Side-chain swaps in a minibinder for a virion structural protein

The starting design is an 81-residue minibinder that rests mainly its second and third helices against a virion structural protein from Pseudomonadota.

Starting design: NNEREELARIAAIIRDALKKGLKRFTVTFNGKTVTFSEDEAGFDELPDVIEQLEDAKTDEEKEAVLTLLKRTILIFLRMNQ

Target: MTTFNYPSTAATATRLLKRFGAPAELIRADGPPVYNPETGTTEPAETTVQTTAAVFDFDQKYIDGTLVLQGDKQAFCAPGQRVEQGNKLNYKDDTGSMRVAQVVAVKPIAPAGTPVLYVAQIRG

Backbone model:
């Protein structure tokens, strides 16, 4: 094969996430706060979208007490939903319970603009 | 960061093991032994990951496949426990 197949790489990532990840919700600000003249209030605009995530503990050697804190986790998130710092991730923890965490950093894996994976550091 | 180099070395070990037809083999990642076994879900994806790494030409392409490999290693490490 002479040309790298980004759709195949994204498909492999998605298959592995379906087999070893769990359904998750990505909660994010979606536009500026909205004024409601009927109530006189301004409310943050948040949306929730469905995604898939596999969540792992950081290796102890990366926990430095400043950038990576004890209890932080690494979430490998499906490429179909953009993940950004400041989002929240509602994910299934190791007990099977849903937990909401803050996305404190994201490394998008998107060679040539084609997302393959989002690697998120989550806290909370 | 040595993690990319470590992942590349692990990829070479996996490639060699698959070429030999091994159905069970180990690597070391971050000082932990990770066993790949055909009995575990995901083993059948390893040839595709290795082929994609061989096809990757740019640093971005290689990083993408090595990140996928890292997640695969973490999945197997979890299943080993």
């Amino acid at each position: 094969m002479t040309t790298f197949n980004y759709p195949s790489t994204a498909a492999t990532a998605t298959r592995l996430l379906k087999r070893f990840g769990a359904p998750a919700e990505l909660i994010r600000a979606d536009g500026p706060p909205v004024y409601n003249p009927e109530t006189g209030t301004t409310e943050p605009a948040e949306t929730t979208v469905q995604t898939t995530a596999a969540v792992f503990d950081f290796d102890q050697k990366y926990i430095d007490g400043t950038l990576v804190l004890q209890g932080d986790k690494q979430a490998f998130c499906a490429p179909g939903q953009r993940v950004e710092q400041g989002n929240k991730l509602n994910y299934k923890d190791d007990t099977g319970s849903m937990r909401v965490a803050q996305v404190v950093a994201v490394k998008p894996i998107a060679p040539a603009g084609t997302p393959v994976l989002y690697v998120a550091q989550i806290r909370g | 960061n040595n993690e990319r180099e470590e992942l590349a070395r692990i990829a070479a070990i996996i490639r060699d093991a698959l070429k030999k037809g091994l159905k069970r083999f180990t690597v070391t990642f971050n000082g932990k032994t990770v066993t790949f076994s055909e009995d575990e879900a995901g083993f059948d994806e390893l040839p595709d990951v290795i082929e994609q790494l061989e096809d990757a030409k740019t640093d971005e392409e290689k990083e993408a496949v090595l990140t996928l490999l890292k997640r695969t290693i973490l999945i197997f490490l979890r299943m080993n426990q």

Every structure and binding effect here is computed, not measured.

Binder helix 3 lays L68, R71, L74 and I75 across a largely hydrophobic surface that includes target A13, L17, F20, F56 and F76. Helix 2 offers the acids D44, E45 and D48 to target R15 and R19. Each variant is made from the best design so far, called the parent.

1. Problem: Is D44E an upgrade over the parent? Solution: No, it is a predicted downgrade. In helix 2, D44 forms a salt bridge with target R19. Glutamate keeps the charge and adds a carbon, so reach may matter, but the variant cannot be placed reliably enough to tell.

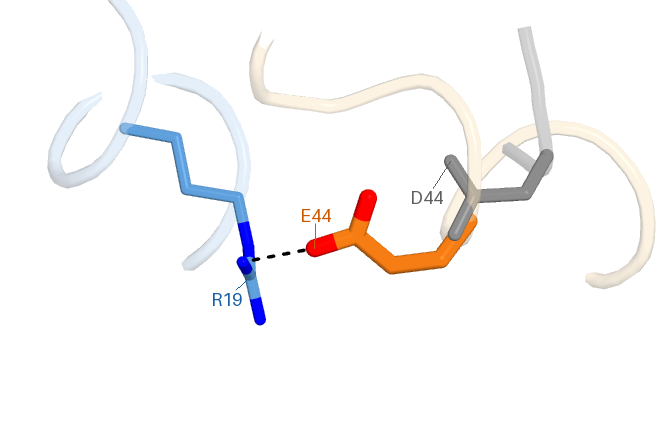
D44E beside target R19, with the old side chain gray, the new one orange and the target residue blue. Throughout, dashed lines are the polar contacts of just the one model drawn; the text follows the consensus of the predictions, so the two can differ.

2. Problem: Any binding penalty from N30K? Solution: Yes, a penalty is predicted. The binder's loop residue N30 rests against target D59 and hydrogen-bonds to target K61. A lysine might be repelled by that same K61, though its contacts are unknown because the variant's pose is uncertain.

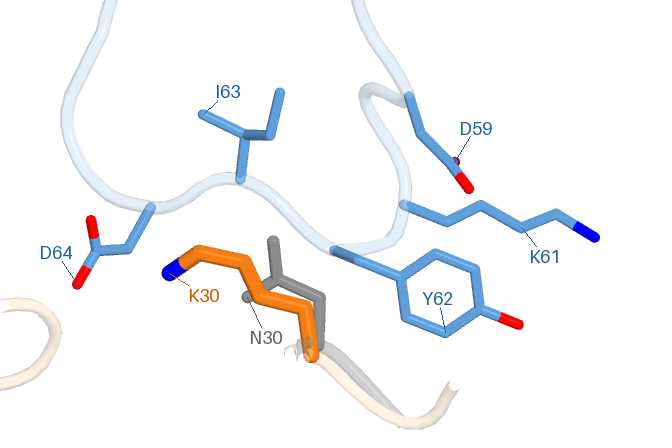
N30K with target D59, K61, Y62, I63 and D64.

3. Problem: Is N30H predicted to improve on the parent? Solution: No, it is a step backward. Again no trustworthy pose emerges. Both replacements are larger than asparagine, which suggests that a compact amide fits better beside target D59 and K61 in this parent.

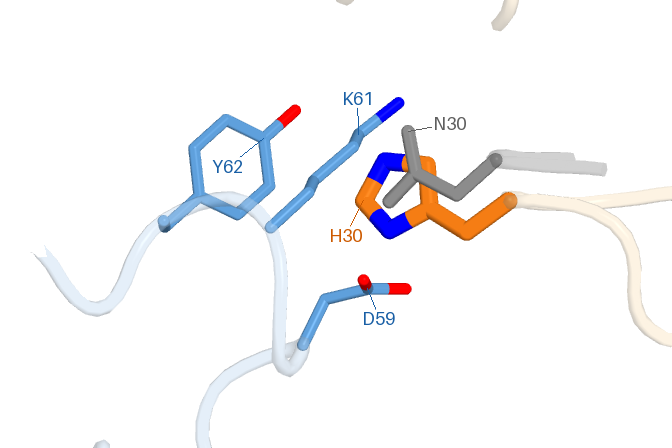
N30H with target D59, K61 and Y62.

4. Problem: Is the V65P variant a better binder than the parent? Solution: Yes, it is predicted to be far better, and it becomes the parent. This helix 3 position touches target F4 before and after. Elsewhere, binder E45, E63 and A64 gain packing against target R19, I109 and V116 respectively, while binder E3 and N30 lose contacts. Proline often disrupts helices, but here its rigid ring may adjust how helix 3 sits.

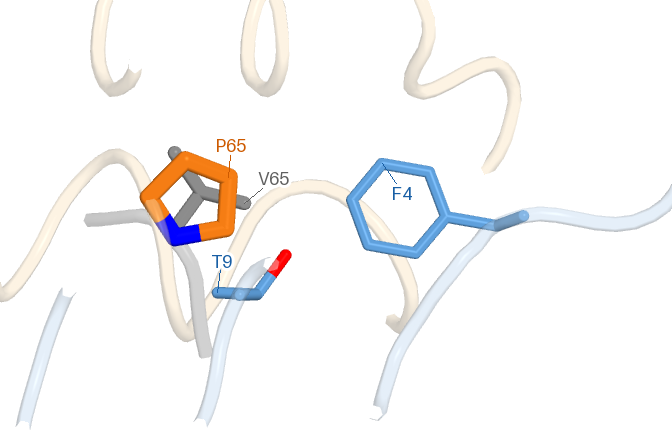
V65P with target F4 and T9.

5. Problem: Does E5A reduce binding? Solution: Yes, it reduces predicted binding. Neither side chain at this helix 1 position holds a lasting contact with the target. Contacts elsewhere shift in both directions and do not explain the loss.

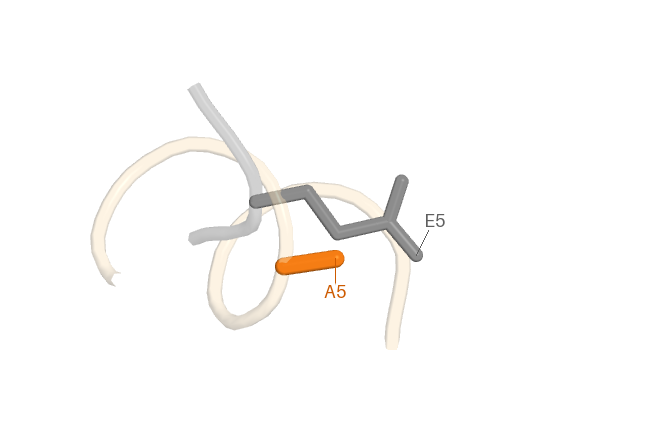
E5A, with no target residue near enough to draw.

6. Problem: Is the P65H variant a poorer binder than the parent? Solution: Yes, it is computed to be far poorer. Histidine keeps proline's contact with target F4 and adds packing and a hydrogen bond to target T9, while binder Q52 loses its own bond to that threonine. The new contacts apparently cannot replace what proline does for the helix's shape.

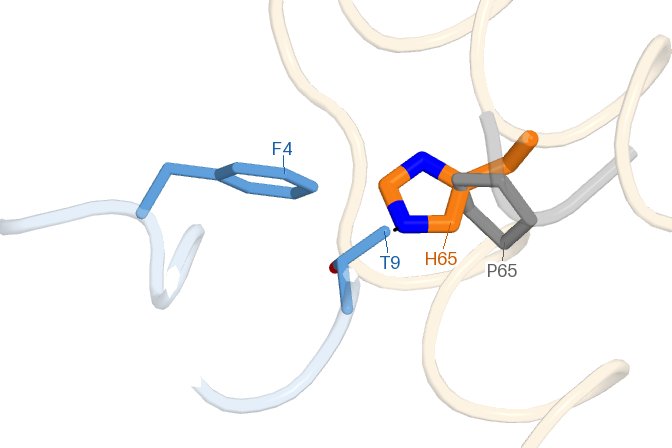
P65H with target F4 and T9.

7. Problem: Is A41P an upgrade? Solution: No, it is a predicted sideways move, and the parent stays. Alanine and proline both lean on target R19 from the loop before helix 2, which seems to accept the ring without profiting from it.

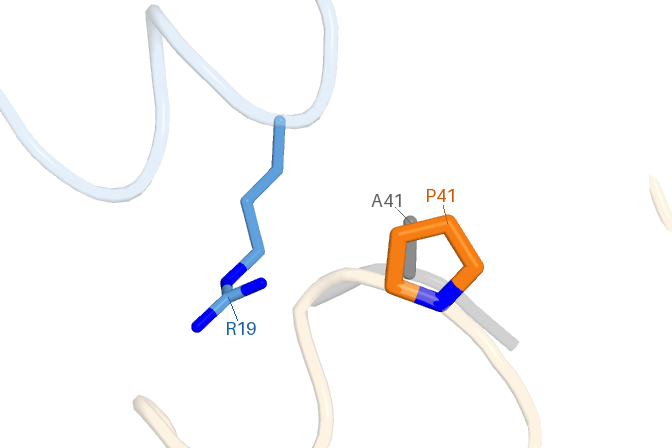
A41P beside target R19.

8. Problem: Any binding penalty from E60P? Solution: Yes, a large one is expected. Early in helix 3, E60 lies against target P111, whereas proline only grazes target Y6 and P111. Binder E61 also loses its packing with target Y6. Proline may be too short or too restrictive here, even though it helps five residues along.

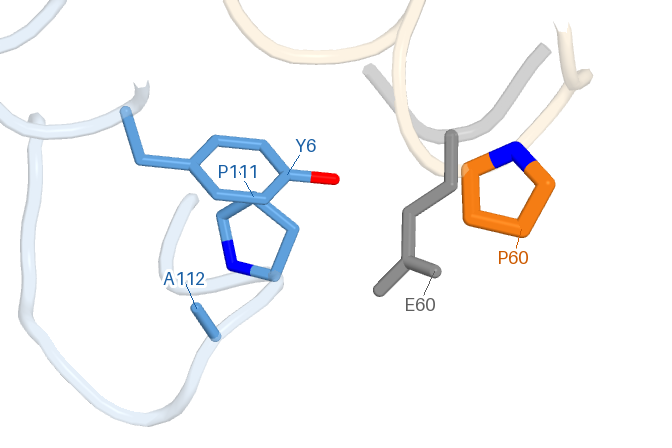
E60P with target Y6, P111 and A112.

9. Problem: Is T72I predicted to be an improvement? Solution: No, it is roughly equal and is not kept. In helix 3, threonine skims target L16 and F20, while isoleucine settles against that leucine. The hydrophobic match may be offset by losses elsewhere, including the contact between binder D55 and target F4.

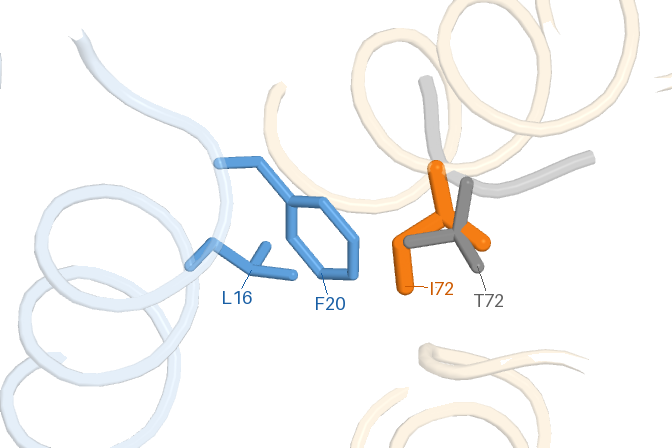
T72I with target L16 and F20.

10. Problem: Does D48W make a better binder? Solution: No, the prediction is a far poorer one. D48 in helix 2 forms a salt bridge with target R15, while tryptophan makes only glancing contact with target T12 and R15. The swap appears to trade a charge pair for bulk that finds nowhere to bury itself.

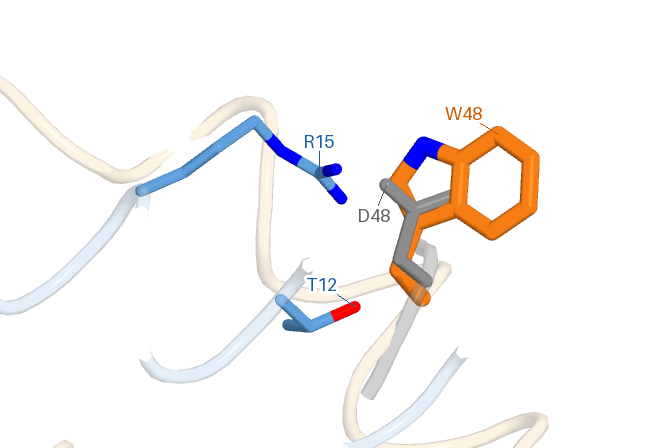
D48W with target T12 and R15.

11. Problem: Does T67I reduce binding? Solution: No, it increases modelled binding, and it joins V65P in the parent. Both side chains reach from helix 3 to target F76, I109 and L117. All these partners are nonpolar, so exchanging a hydroxyl for hydrocarbon plausibly improves the match. Nearby, binder L68 gains contact with target T12, while binder P65 leaves target F4.

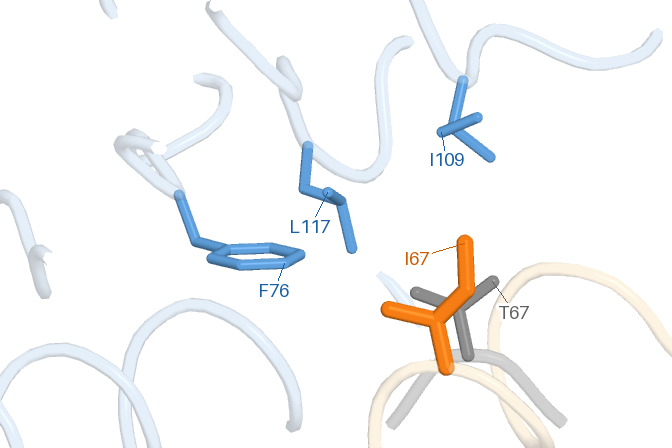
T67I with target F76, I109 and L117.

12. Problem: Is the E45L variant a poorer binder? Solution: Yes, it is predicted to be poorer. E45 in helix 2 lies along target R15, L16 and R19 and forms salt bridges with both arginines. Leucine still touches target R15 and L16 but cannot pair with a charge, the likely cost. Binder D44 picks up a bridge to target R19, apparently without making up the difference.

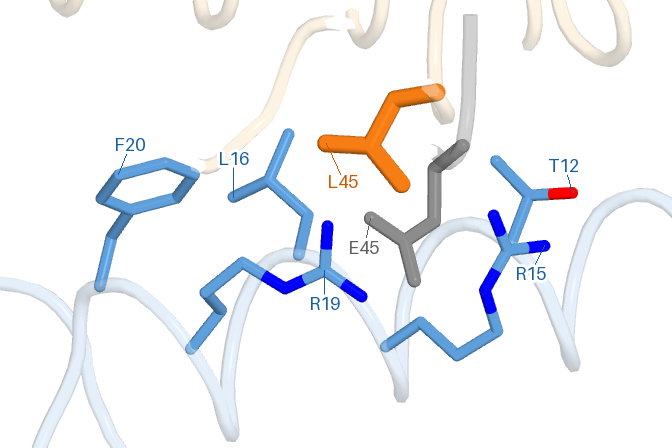
E45L with target T12, R15, L16, R19 and F20.

13. Problem: Is R71K an upgrade over the parent? Solution: No, it is a large predicted downgrade. From helix 3, arginine rests on target F56 and F76. Lysine keeps target F76 and hydrogen-bonds to target Q74, but loses target F56. Since the charge is unchanged, arginine's broad, flat end may be what suits these aromatic rings.

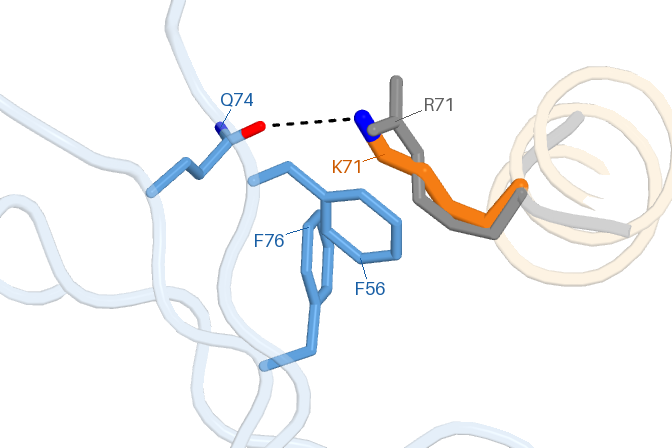
R71K with target F56, Q74 and F76.

14. Problem: Any binding penalty from K57R? Solution: None is predicted, and no bonus either, so the parent stands. In the loop before helix 3, lysine just brushes target T2 and arginine finds no lasting partner. The position seems too peripheral for this swap to matter.

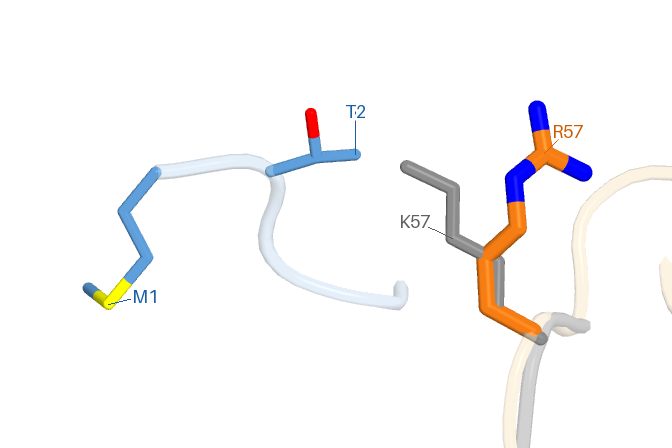
K57R with target M1 and T2.

15. Problem: Is E45H predicted to improve on the parent? Solution: No, it is a long step backward. Like leucine, histidine stays against target R15 and L16 but gives up glutamate's salt bridges to target R15 and R19. Two quite different replacements now point to the negative charge as the valuable feature.

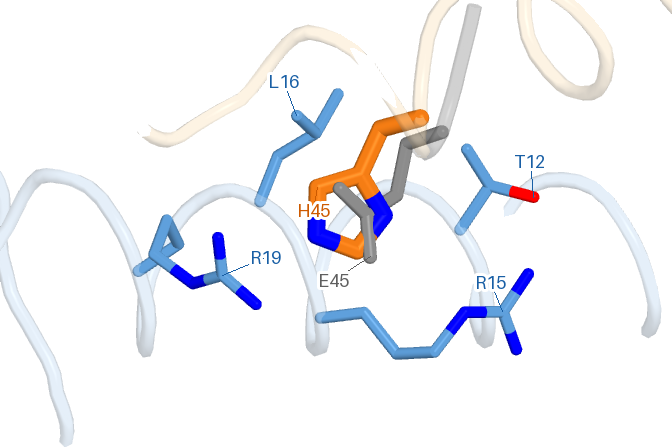
E45H with target T12, R15, L16 and R19.

16. Problem: Is the L68Q variant a better binder? Solution: No, it is computed to be far poorer. L68 in helix 3 nestles against target T12, A13 and L16. Burying a polar amide there is probably costly, although the variant has no dependable pose from which to read new contacts.

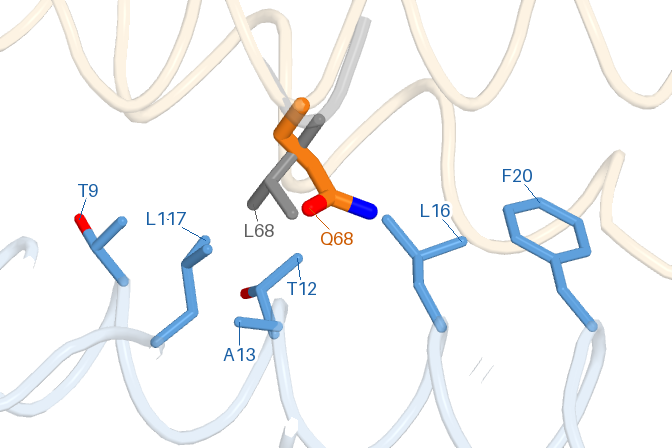
L68Q laid onto the parent's pose, with target T9, T12, A13, L16, F20 and L117.

17. Problem: Does R71F reduce binding? Solution: No, predicted binding rises, and the swap is carried forward. Phenylalanine keeps arginine's contacts with target F56 and F76 and adds target L16, L17 and A54. Together with the lysine variant, this suggests a hydrophobic pocket that rewards a broad, flat side chain and needs no positive charge.

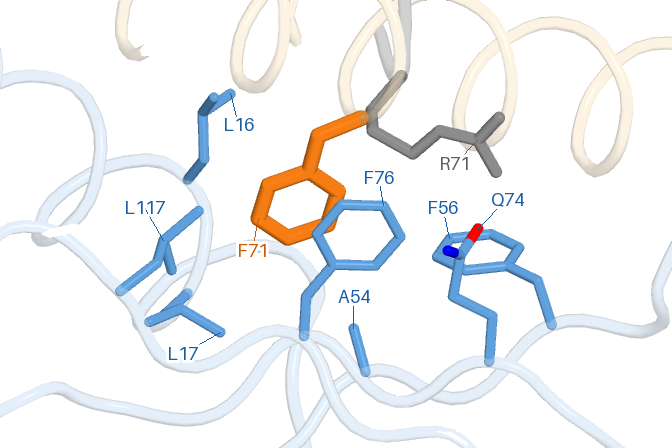
R71F with target residues including L16, L17, A54, F56 and F76.

18. Problem: Is the L68V variant a poorer binder? Solution: No, it is predicted to be equivalent, and leucine stays. In this parent, leucine touches target T9, T12 and A13, of which valine keeps only T12. Meanwhile binder P65 gains target T9 and binder I75 gains target L16, perhaps compensating. Set beside glutamine, valine suggests that being nonpolar matters more here than exact size.

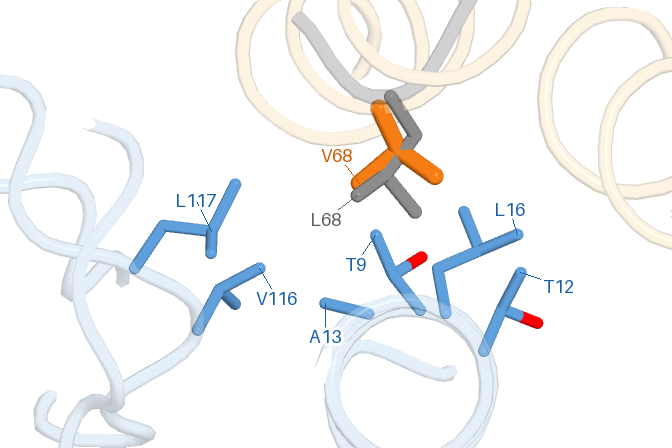
L68V with target T9, T12, A13, L16, V116 and L117.

19. Problem: Is E60Y an upgrade? Solution: No, it is a sideways move in the prediction and is not kept. E60 now scarcely reaches target Y6, whereas tyrosine lies against target Y6 and P111 and hydrogen-bonds to the backbone of target A112. Losses elsewhere, including binder N30's contacts with target Y62, may cancel these gains.

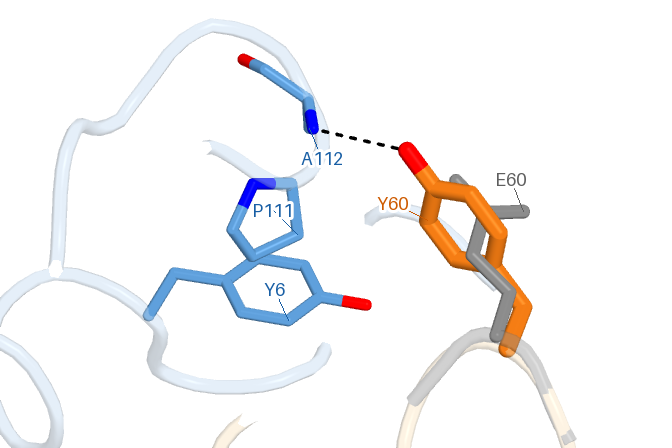
E60Y with target Y6, P111 and A112.

The best design overall is variant 17, which carries V65P, T67I and R71F. It is predicted to bind far better than the starting design, and its interface is modelled with confidence.

Final design: NNEREELARIAAIIRDALKKGLKRFTVTFNGKTVTFSEDEAGFDELPDVIEQLEDAKTDEEKEAPLILLKFTILIFLRMNQ

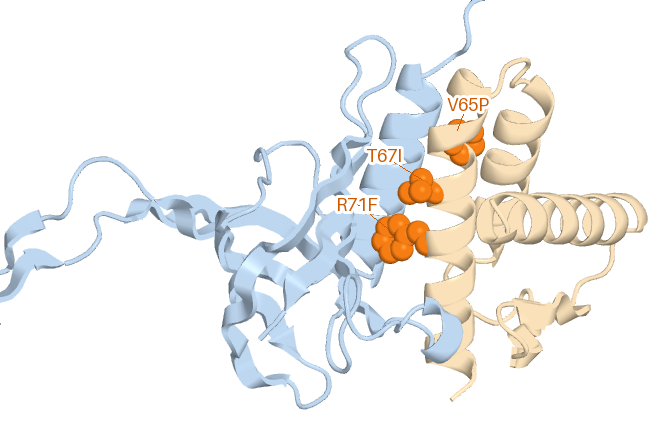
The whole final complex, with the target pale blue, the binder pale orange and the side chains changed by V65P, T67I and R71F as orange spheres.

What, then, does this target want from a binder? The predictions favor a hydrophobic face on helix 3: an aromatic ring at 71 against target F56 and F76, isoleucine at 67 against target F76 and I109, and leucine or valine at 68 against target T12. They also favor proline at 65, probably for its effect on shape. Binder L74, I75 and R78 extend this face, though no swap tests them.

Alongside, the predictions favor acids on helix 2 facing target R15 and R19, with aspartate at 44 and 48 and glutamate at 45. They argue against removing the charge at binder position 45, and against glutamate at 44, tryptophan at 48, proline at 60, histidine at 65, glutamine at 68 and lysine at 71. Outside these helices, they favor keeping binder N30 and, for no evident reason, E5.